# A walk through the design of a minibinder, one step at a time

The target is a pyridoxamine 5'-phosphate oxidase-like FMN-binding protein from Desulfobulbaceae; the sequence shown may be one domain of it.

Target sequence: MNHVLLERQVRELFQQQLLGVLATNTGSAVAEPYVSLIAFVATEDLRRLIFFTSRNTRKFNNIVTNSQVSMLIDNRTNQAGDFQTALAVTVLGRAIEQHGAEKSSLQKLFLARHPELEAFALDSSSALIEILVERYILVSRFQQVNELVMHSYKTMTA

Starting binder sequence: DDDDDDDYYDDPFDLAAWIRKQIRKYKKMKANADGDEDDEEVKKLKKKIIKMGEAYGLGYLLPLLN

Backbone model:
Amino acid sequence: MNHVLLERQVRELFQQQLLGVLATNTGSAVAEPYVSLIAFVATEDLRRLIFFTSRNTRKFNNIVTNSQVSMLIDNRTNQAGDFQTALAVTVLGRAIEQHGAEKSSLQKLFLARHPELEAFALDSSSALIEILVERYILVSRFQQVNELVMHSYKTMTA
Amino acid sequence: DDDDDDDYYDDPFDLAAWIRKQIRKYKKMKANADGDEDDEEVKKLKKKIIKMGEAYGLGYLLPLLN
């Protein structure tokens, strides 16, 4: 089964990359996709991605009104060596703001990865956002496309 | 004042916008200490800004500290 190998590739990429590209969209009838850069960390089981952002941002307003998000994380350097080693991972999921004890726990995880960002994370306008990951799509430079489906926290019987 | 630059804070890299805000805070703090760069709080903030800028590829903002 490729599942264990794919998870290893995702973990290795996330250990090497500090930033990802977050895609959000409006919650209105008129779609307005928006991309931004965020500092992120994943939980050990890869089921959640965590970042902080200001409440006074377009991405935050989009998330509140439309929880569907995606992210792109890759290791391209835009140099010739990328041909053999580049990996891109698309994350598909839903974003929510976390509060209380859950926020405190995830904040520790975030600051373990990003210790220099403590003041940013603790700023009074900052919100902790959790992406509940539904799926990872992995693309390597040799056009290999693999999919890692993260099962929901609930079993569907419909 | 602090409010007039909120548009930079929005887009597209809010860490960079936040660092610009911290640089403005540093300059106000330094001015309140009569330009004393050896003031402990002034030094602490400058060091934090430098670490963040270097860690996240935002070193191009660091000349703004002058």

Every structure and every binding outcome described here is computed, not measured.

1. The first change is p.Lys51Phe, in helix 3 of the binder. In the incumbent, meaning the best design so far and here still the starting one, Lys51 makes only slight contact with the target's Glu116. Introduced into the binder, p.Lys51Phe gives a predicted affinity that is compromised, so the incumbent stays. The new Phe51 does rest against Glu116, and the binder's Tyr56 now reaches that residue too. More contact does not mean better binding here, perhaps because phenylalanine gives up a positive charge beside a negative one.

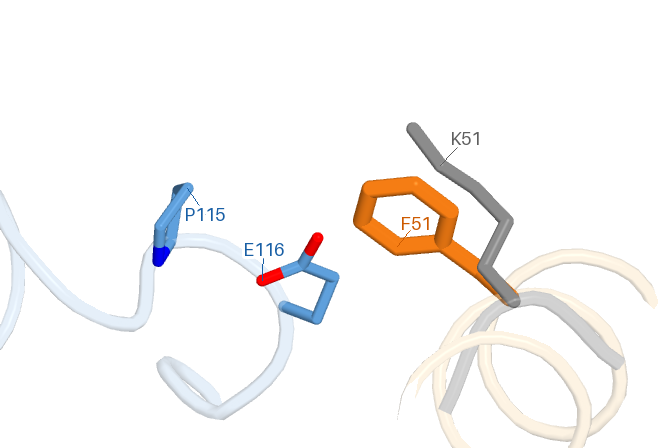
p.Lys51Phe in close-up, with the old side chain in gray, the new one in orange and the target's Pro115 and Glu116 in blue. These views use one predicted model apiece and draw its polar contacts as dashes; the discussion ignores those that don't recur across predictions.

2. Two changes come together: p.Tyr9Leu in helix 1 and p.Tyr56Leu in helix 3. Tyr9 lightly touches the target's Asn56 and Thr57. Tyr56 does much more, packing against Leu18, Leu19, His114 and Leu117 of the target and hydrogen-bonding to His114. The double mutant is classified, by prediction, as strongly affinity-reducing, and the incumbent is kept. The model gives no reliable placement for the variant, so its new contacts cannot be read. Leucine has no hydroxyl with which to replace the bond to His114, which may contribute, but the pair does not show how much each change matters.

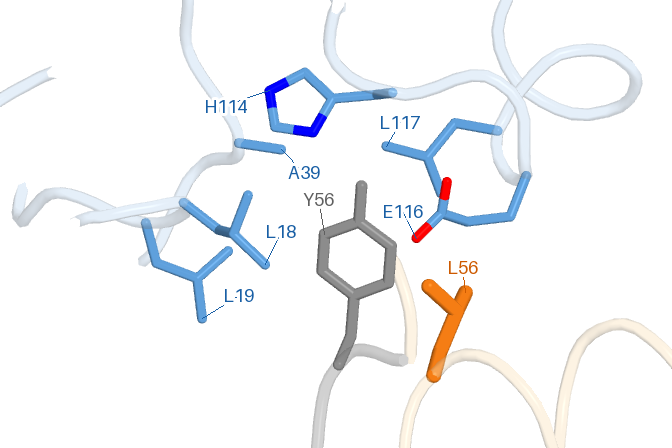
p.Tyr56Leu in close-up, with the target's Leu18, Leu19, Ala39, His114, Glu116 and Leu117.

3. Here p.Asp14Leu is examined, at a position in helix 2. Asp14 is busy: its side chain hydrogen-bonds to the target's Thr53 and to the backbone of Ser54, forms a salt bridge with Lys59, and packs against Thr57. Binding to the target is predicted to be greatly diminished by the change, and the incumbent stands. No dependable pose is available for Leu14. A likely reason is that leucine, uncharged and nonpolar, can make neither the hydrogen bonds nor the salt bridge.

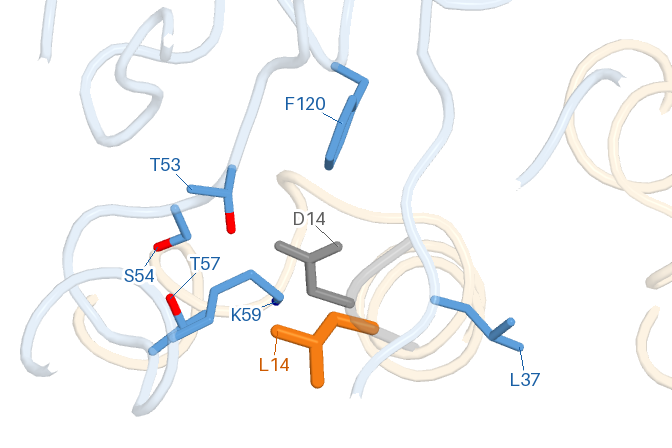
p.Asp14Leu laid onto the earlier design's pose, with the target's Leu37, Thr53, Ser54, Thr57, Lys59 and Phe120.

4. This step pairs p.Ile19Leu in helix 2 with p.Ala55Val in helix 3. Ile19 has no lasting contact with the target, while Ala55 packs against the target's Glu116. Introduced together, the two changes give a predicted affinity that is improved, and the double mutant becomes the incumbent. Leu19 still has no lasting target contact, and Val55 keeps its place against Glu116. Around them the modelled contacts shift: Asp14 gains Phe120 and loses Thr57, Trp18 gains Asp123, and Lys51 now packs on Glu116 while Met52 no longer does. Valine's larger nonpolar side chain may help, but neither change is tested alone, so the credit stays shared.

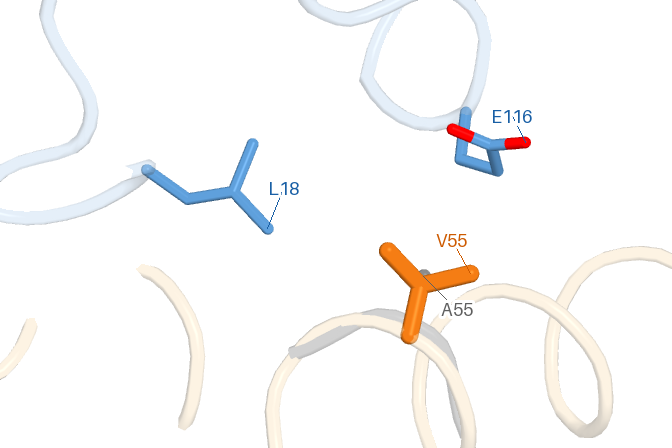
p.Ala55Val in close-up, with the target's Leu18 and Glu116.

5. Position 14 in helix 2 returns with p.Asp14Glu. In the new incumbent, Asp14 hydrogen-bonds to the target's Thr53 and to the backbone of Ser54, packs against Thr53 and Phe120, and holds its salt bridge with Lys59. The mutant is classified, by prediction, as affinity-enhancing, and it is carried forward as the incumbent. Glu14 makes the same set of contacts as Asp14, so the contact list does not explain the gain. What can be said is that glutamate keeps the negative charge facing Lys59 on a side chain one carbon longer, which may suit the site slightly better.

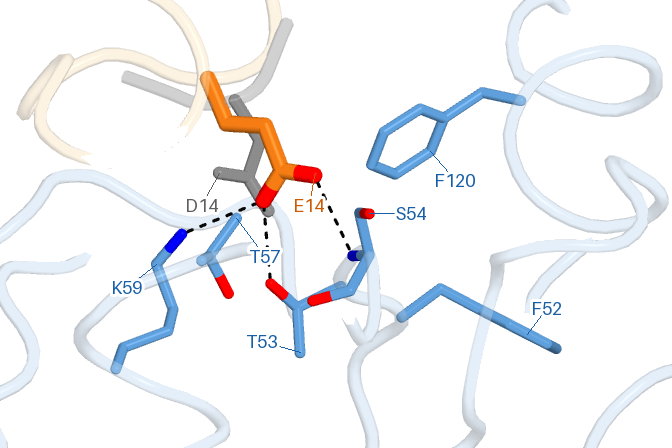
p.Asp14Glu in close-up, with the target's Phe52, Thr53, Ser54, Thr57, Lys59 and Phe120.

6. Here p.Glu14Thr is examined, replacing the residue just installed. Glu14 bonds to the target's Thr53, the backbone of Ser54 and Lys59, and packs against Thr53 and Phe120. Binding to the target is predicted to be diminished by the change, and the incumbent remains. Thr14 still hydrogen-bonds to Lys59 and touches Phe120, and the binder's Tyr9 picks up contact with Asn61, but the bonds to Thr53 and Ser54 are gone. Threonine is shorter and uncharged, so the loss of the salt bridge is a reasonable suspect.

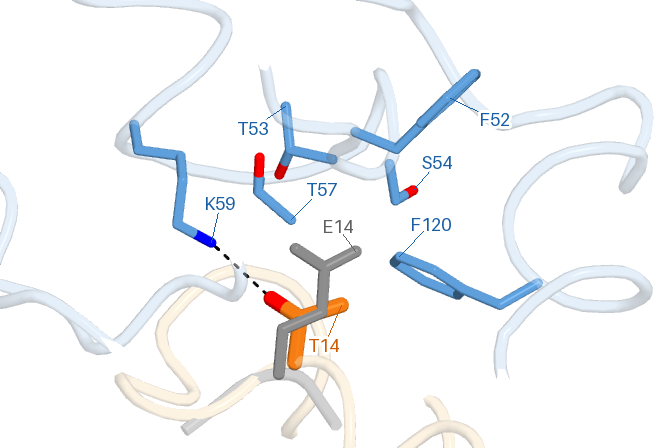
p.Glu14Thr in close-up, with the target's Phe52, Thr53, Ser54, Thr57, Lys59 and Phe120.

7. Two changes are made at once: p.Tyr9Asp in helix 1 and p.Leu15Lys in helix 2. In the incumbent, Tyr9 packs against the target's Asn56, Thr57 and Arg58, hydrogen-bonds to Asn61, and shares a backbone-to-backbone hydrogen bond with Arg58. Leu15 packs against Leu117 and Phe120. Introduced into the binder, the pair gives a predicted affinity that is severely compromised, and the incumbent stays. The variant's pose is too uncertain to read. A charged lysine is a poor match for the nonpolar surface of Leu117 and Phe120, though the share owed to each change remains unknown.

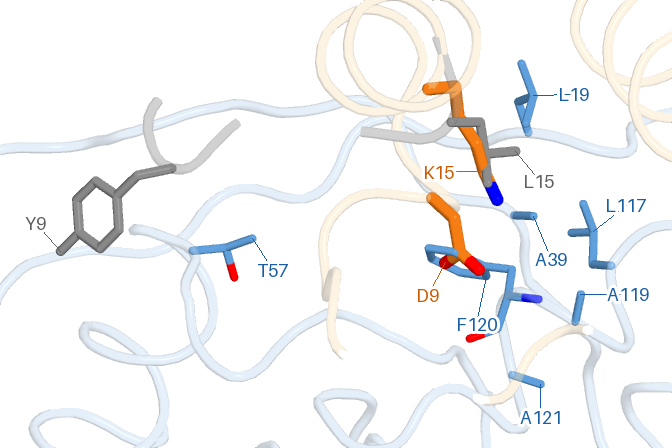
p.Tyr9Asp and p.Leu15Lys laid onto the earlier design's pose, with the target's Leu19, Ala39, Thr57, Leu117, Ala119, Phe120 and Ala121.

8. The change is p.Trp18Leu, in helix 2. Trp18 lies against the target's Ala119, Phe120 and Asp123. The mutant is classified, by prediction, as strongly affinity-reducing, so the incumbent is unchanged. Leu18 keeps only Phe120. Elsewhere, the binder's Lys21 forms a new salt bridge with the target's Asp123, which evidently does not make up the difference in the model. The simplest inference is size: leucine is smaller than tryptophan and covers less of this patch.

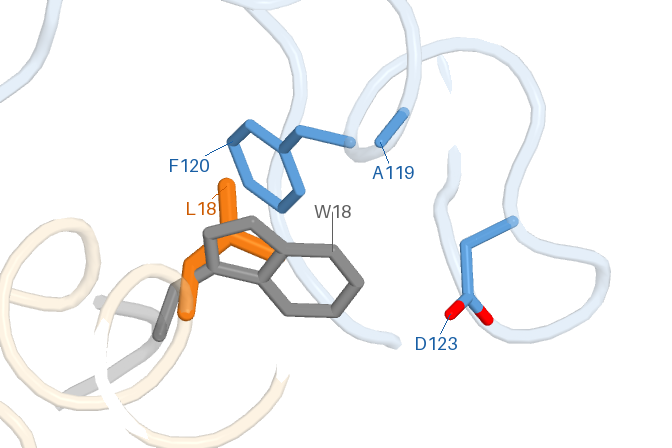
p.Trp18Leu in close-up, with the target's Ala119, Phe120 and Asp123.

9. Here p.Glu14Tyr is examined, again in helix 2. Glu14 still holds its bonds to the target's Thr53, Ser54 backbone and Lys59, along with its packing on Thr53 and Phe120. Binding to the target is predicted to be greatly diminished by the change, and the incumbent stands. Tyr14 packs against Ile38, Thr53 and Phe120, and its side chain hydrogen-bonds to the backbone of Phe52. These are real gains on paper, yet tyrosine lacks the negative charge that pairs with Lys59, which probably matters more.

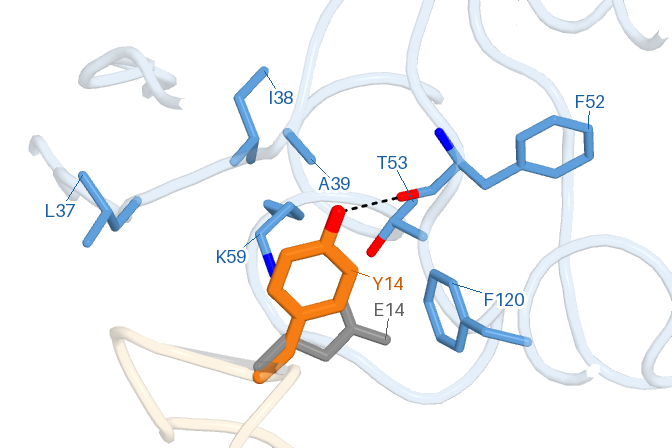
p.Glu14Tyr in close-up, with the target's Leu37, Ile38, Ala39, Phe52, Thr53, Lys59 and Phe120.

10. Next comes p.Leu15Trp, in helix 2. Leu15 packs against the target's Leu117 and Phe120. Introduced into the binder, this change gives a predicted affinity that is severely compromised, and the incumbent is retained. The model does not settle on a believable interface, so no new contacts can be listed. Both residues are largely nonpolar, so size is the more likely problem: tryptophan may be too bulky for the space that leucine occupies.

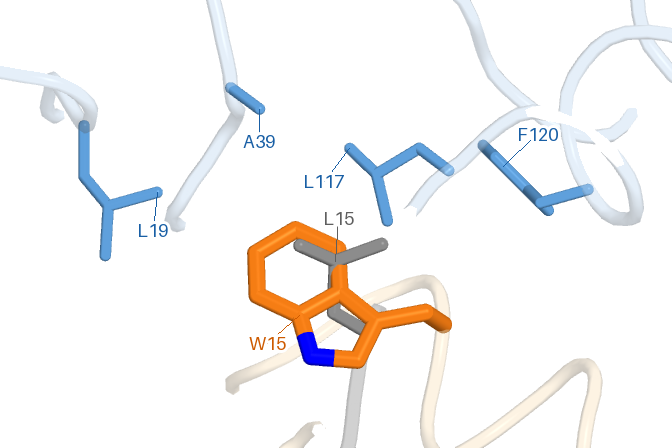
p.Leu15Trp in close-up, with the target's Leu19, Ala39, Leu117 and Phe120.

11. The change is p.Tyr56Arg, in helix 3. Tyr56 packs against the target's Leu18, Leu19, His114 and Leu117, and hydrogen-bonds to His114. The mutant is classified, by prediction, as strongly affinity-reducing; the incumbent holds. Arg56 has no pose that can be trusted. Arginine swaps an aromatic ring for a positive charge among leucines, a likely mismatch.

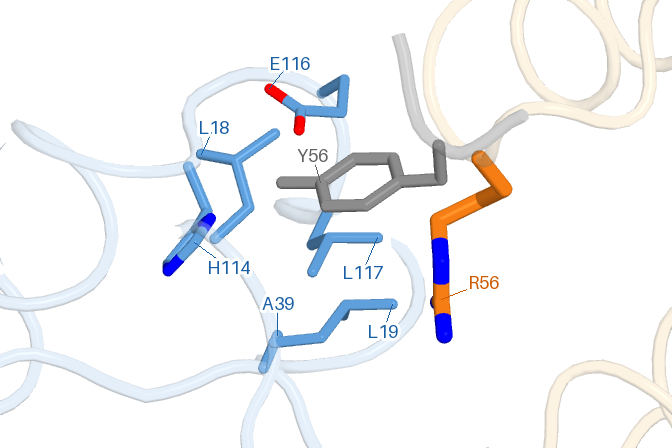
p.Tyr56Arg in close-up, with the target's Leu18, Leu19, Ala39, His114, Glu116 and Leu117.

12. Here p.Glu14Phe is examined. As before, Glu14 in helix 2 bonds to the target's Thr53, Ser54 backbone and Lys59 and packs on Thr53 and Phe120. Binding to the target is predicted to be greatly diminished by the change, and the incumbent is kept. Phe14 cannot be placed with confidence. Its side chain offers no charge and no hydrogen-bonding group, which probably leaves Lys59 and Thr53 without their partner.

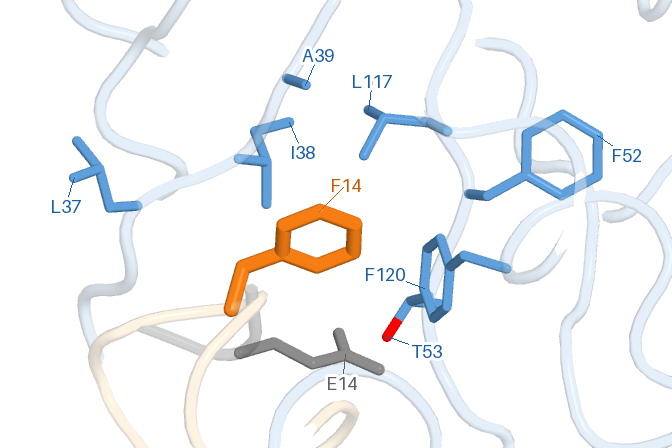
p.Glu14Phe in close-up, with the target's Leu37, Ile38, Ala39, Phe52, Thr53, Leu117 and Phe120.

13. The change moves to helix 3 with p.Met52Tyr. Met52 packs against the target's Leu117. Introduced into the binder, it gives a predicted affinity that is compromised, and the incumbent stays. Tyr52 keeps the contact with Leu117, but the neighboring Tyr56 loses its packing on His114. The larger, more polar side chain may disturb its neighbor, although the contacts offer only a partial explanation.

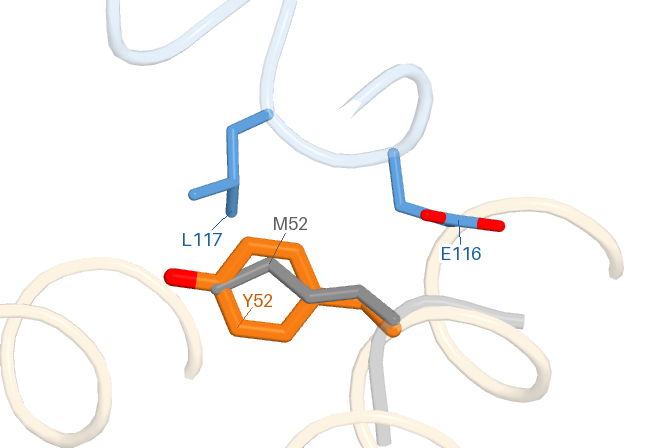
p.Met52Tyr in close-up, with the target's Glu116 and Leu117.

14. Two changes arrive together: p.Tyr9Leu in helix 1 and p.Phe13Trp in the loop that follows it. Tyr9 packs on the target's Asn56, Thr57 and Arg58, hydrogen-bonds to Asn61, and pairs backbone to backbone with Arg58. Phe13 packs on Leu19 and Leu37. The double mutant is classified, by prediction, as affinity-reducing, and the incumbent remains. Leu9 keeps its backbone bond to Arg58, adds one to Asn56 and still packs on Thr57, but the bond to Asn61 is lost. Trp13 touches the same two leucines as before, and the binder's Pro12 gains Ser36. Leucine's lack of a hydroxyl fits the loss at Asn61, but the two effects cannot be separated.

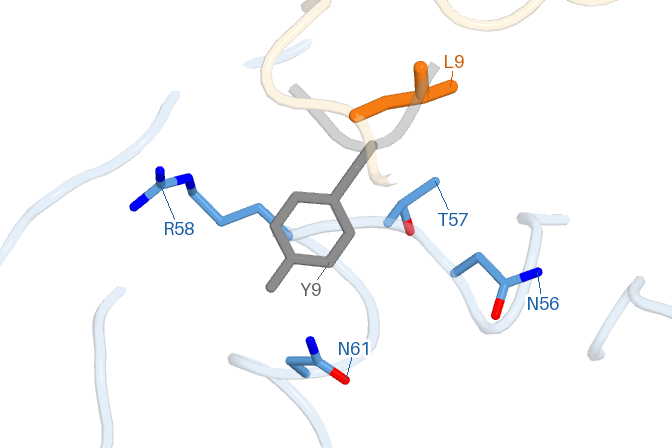
p.Tyr9Leu in close-up, with the target's Asn56, Thr57, Arg58 and Asn61.

15. Here p.Asp10Tyr, in helix 1, and p.Phe13Met, in the loop, are examined as a pair. Asp10 forms a salt bridge with the target's Arg58, and its backbone hydrogen-bonds to Tyr34. Phe13 packs on Leu19 and Leu37. Binding to the target is predicted to be diminished by the pair, and the incumbent stands. Tyr10 keeps the backbone bond but not the salt bridge; Met13 keeps Leu37 but not Leu19; Pro12 gains contact with Ser36. Losing a charge opposite Arg58 is a plausible cost, though the blame may be shared.

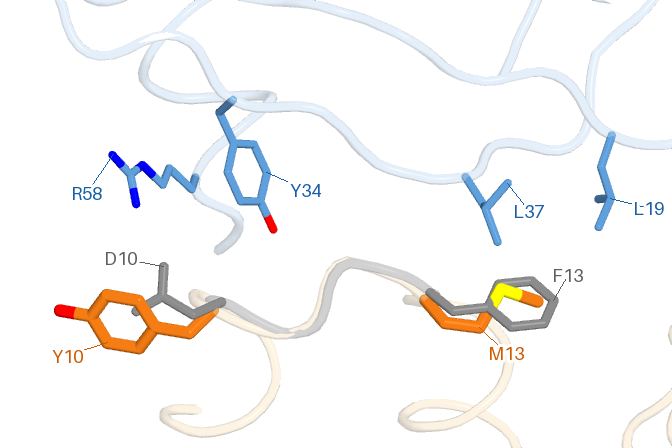
p.Asp10Tyr and p.Phe13Met in close-up, with the target's Leu19, Tyr34, Leu37 and Arg58.

16. This pair is p.Pro12Ala, in the loop, and p.Val55Asn, in helix 3. Pro12 shares a backbone-to-backbone hydrogen bond with the target's Leu37, and Val55 packs against Glu116. Introduced together, they give a predicted affinity that is compromised, so the incumbent is kept. Ala12 retains its backbone bond, Asn55 now hydrogen-bonds to Glu116, and the backbone of the binder's Asp11 gains a bond to Tyr34. On contacts alone the variant looks no poorer, so the listed interactions do not explain the result.

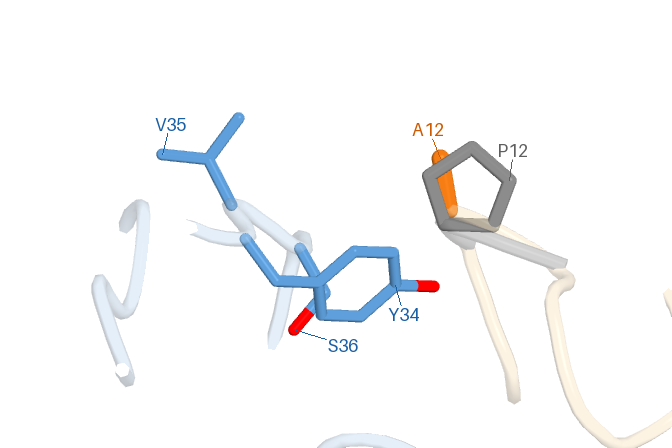
p.Pro12Ala in close-up, with the target's Tyr34, Val35 and Ser36.

17. The changes are p.Pro12Phe, in the loop, and p.Tyr56Trp, in helix 3. Pro12 holds its backbone bond with the target's Leu37; Tyr56 packs on Leu18, Leu19, His114 and Leu117 and hydrogen-bonds to His114. The double mutant is classified, by prediction, as strongly affinity-reducing, and the incumbent is unchanged. No interface emerges that is firm enough to describe. Both new side chains are bulkier than the old ones, which may be hard to accommodate, but the pair does not reveal which change does the harm.

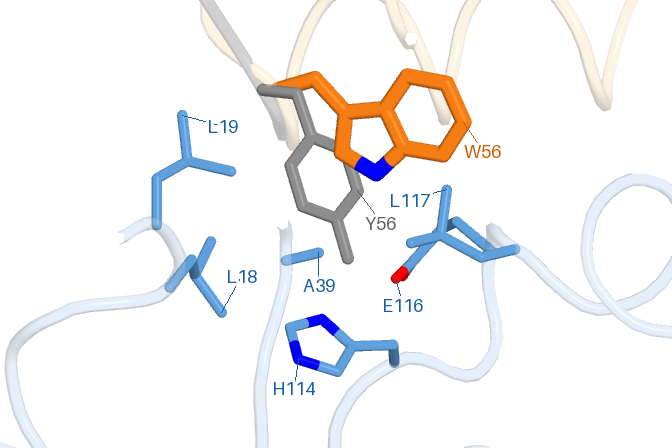
p.Tyr56Trp laid onto the earlier design's pose, with the target's Leu18, Leu19, Ala39, His114, Glu116 and Leu117.

The best design overall is therefore the incumbent set at step 5. It carries p.Asp14Glu, p.Ile19Leu and p.Ala55Val, and is predicted to bind far better than the starting design.

Best binder sequence: DDDDDDDYYDDPFELAAWLRKQIRKYKKMKANADGDEDDEEVKKLKKKIIKMGEVYGLGYLLPLLN

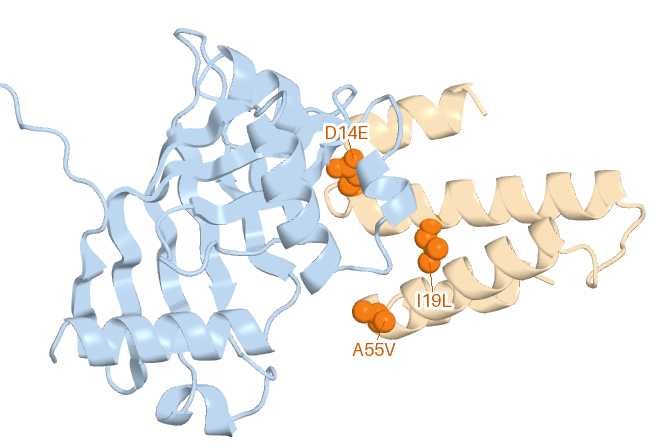
The whole complex of the best design, with the target in pale blue, the binder in pale orange and the side chains that differ from the start shown as orange spheres.

**What this target wants from a binder**

The predictions favor a negatively charged side chain at binder position 14, facing the target's Lys59, Thr53 and Ser54. Glutamate does better than aspartate; threonine costs affinity, and leucine, tyrosine and phenylalanine cost much more. New contacts gained by an uncharged residue there do not compensate.

They also favor nonpolar and aromatic residues of the right size along the target's leucines and Phe120. Position 18 wants tryptophan rather than leucine, and position 15 wants leucine rather than tryptophan; lysine at 15 fails only as part of a pair. At position 56, tyrosine is the residue to keep: arginine alone is strongly unfavorable, and leucine and tryptophan both appear in pairs that fare very badly.

Near the target's Glu116, lysine at 51 is preferred to phenylalanine, and methionine at 52 to tyrosine. Valine at 55 belongs to a favorable pair and asparagine to an unfavorable one, so that preference is tentative.

Positions 9, 10, 12 and 13 are tested only in combinations. Keeping Tyr9, Asp10, Pro12 and Phe13 is the cautious reading, with Asp10 offering a charge to the target's Arg58. Above all, the predictions advise against giving up a matched charge, or misjudging side-chain size, merely to gain contacts.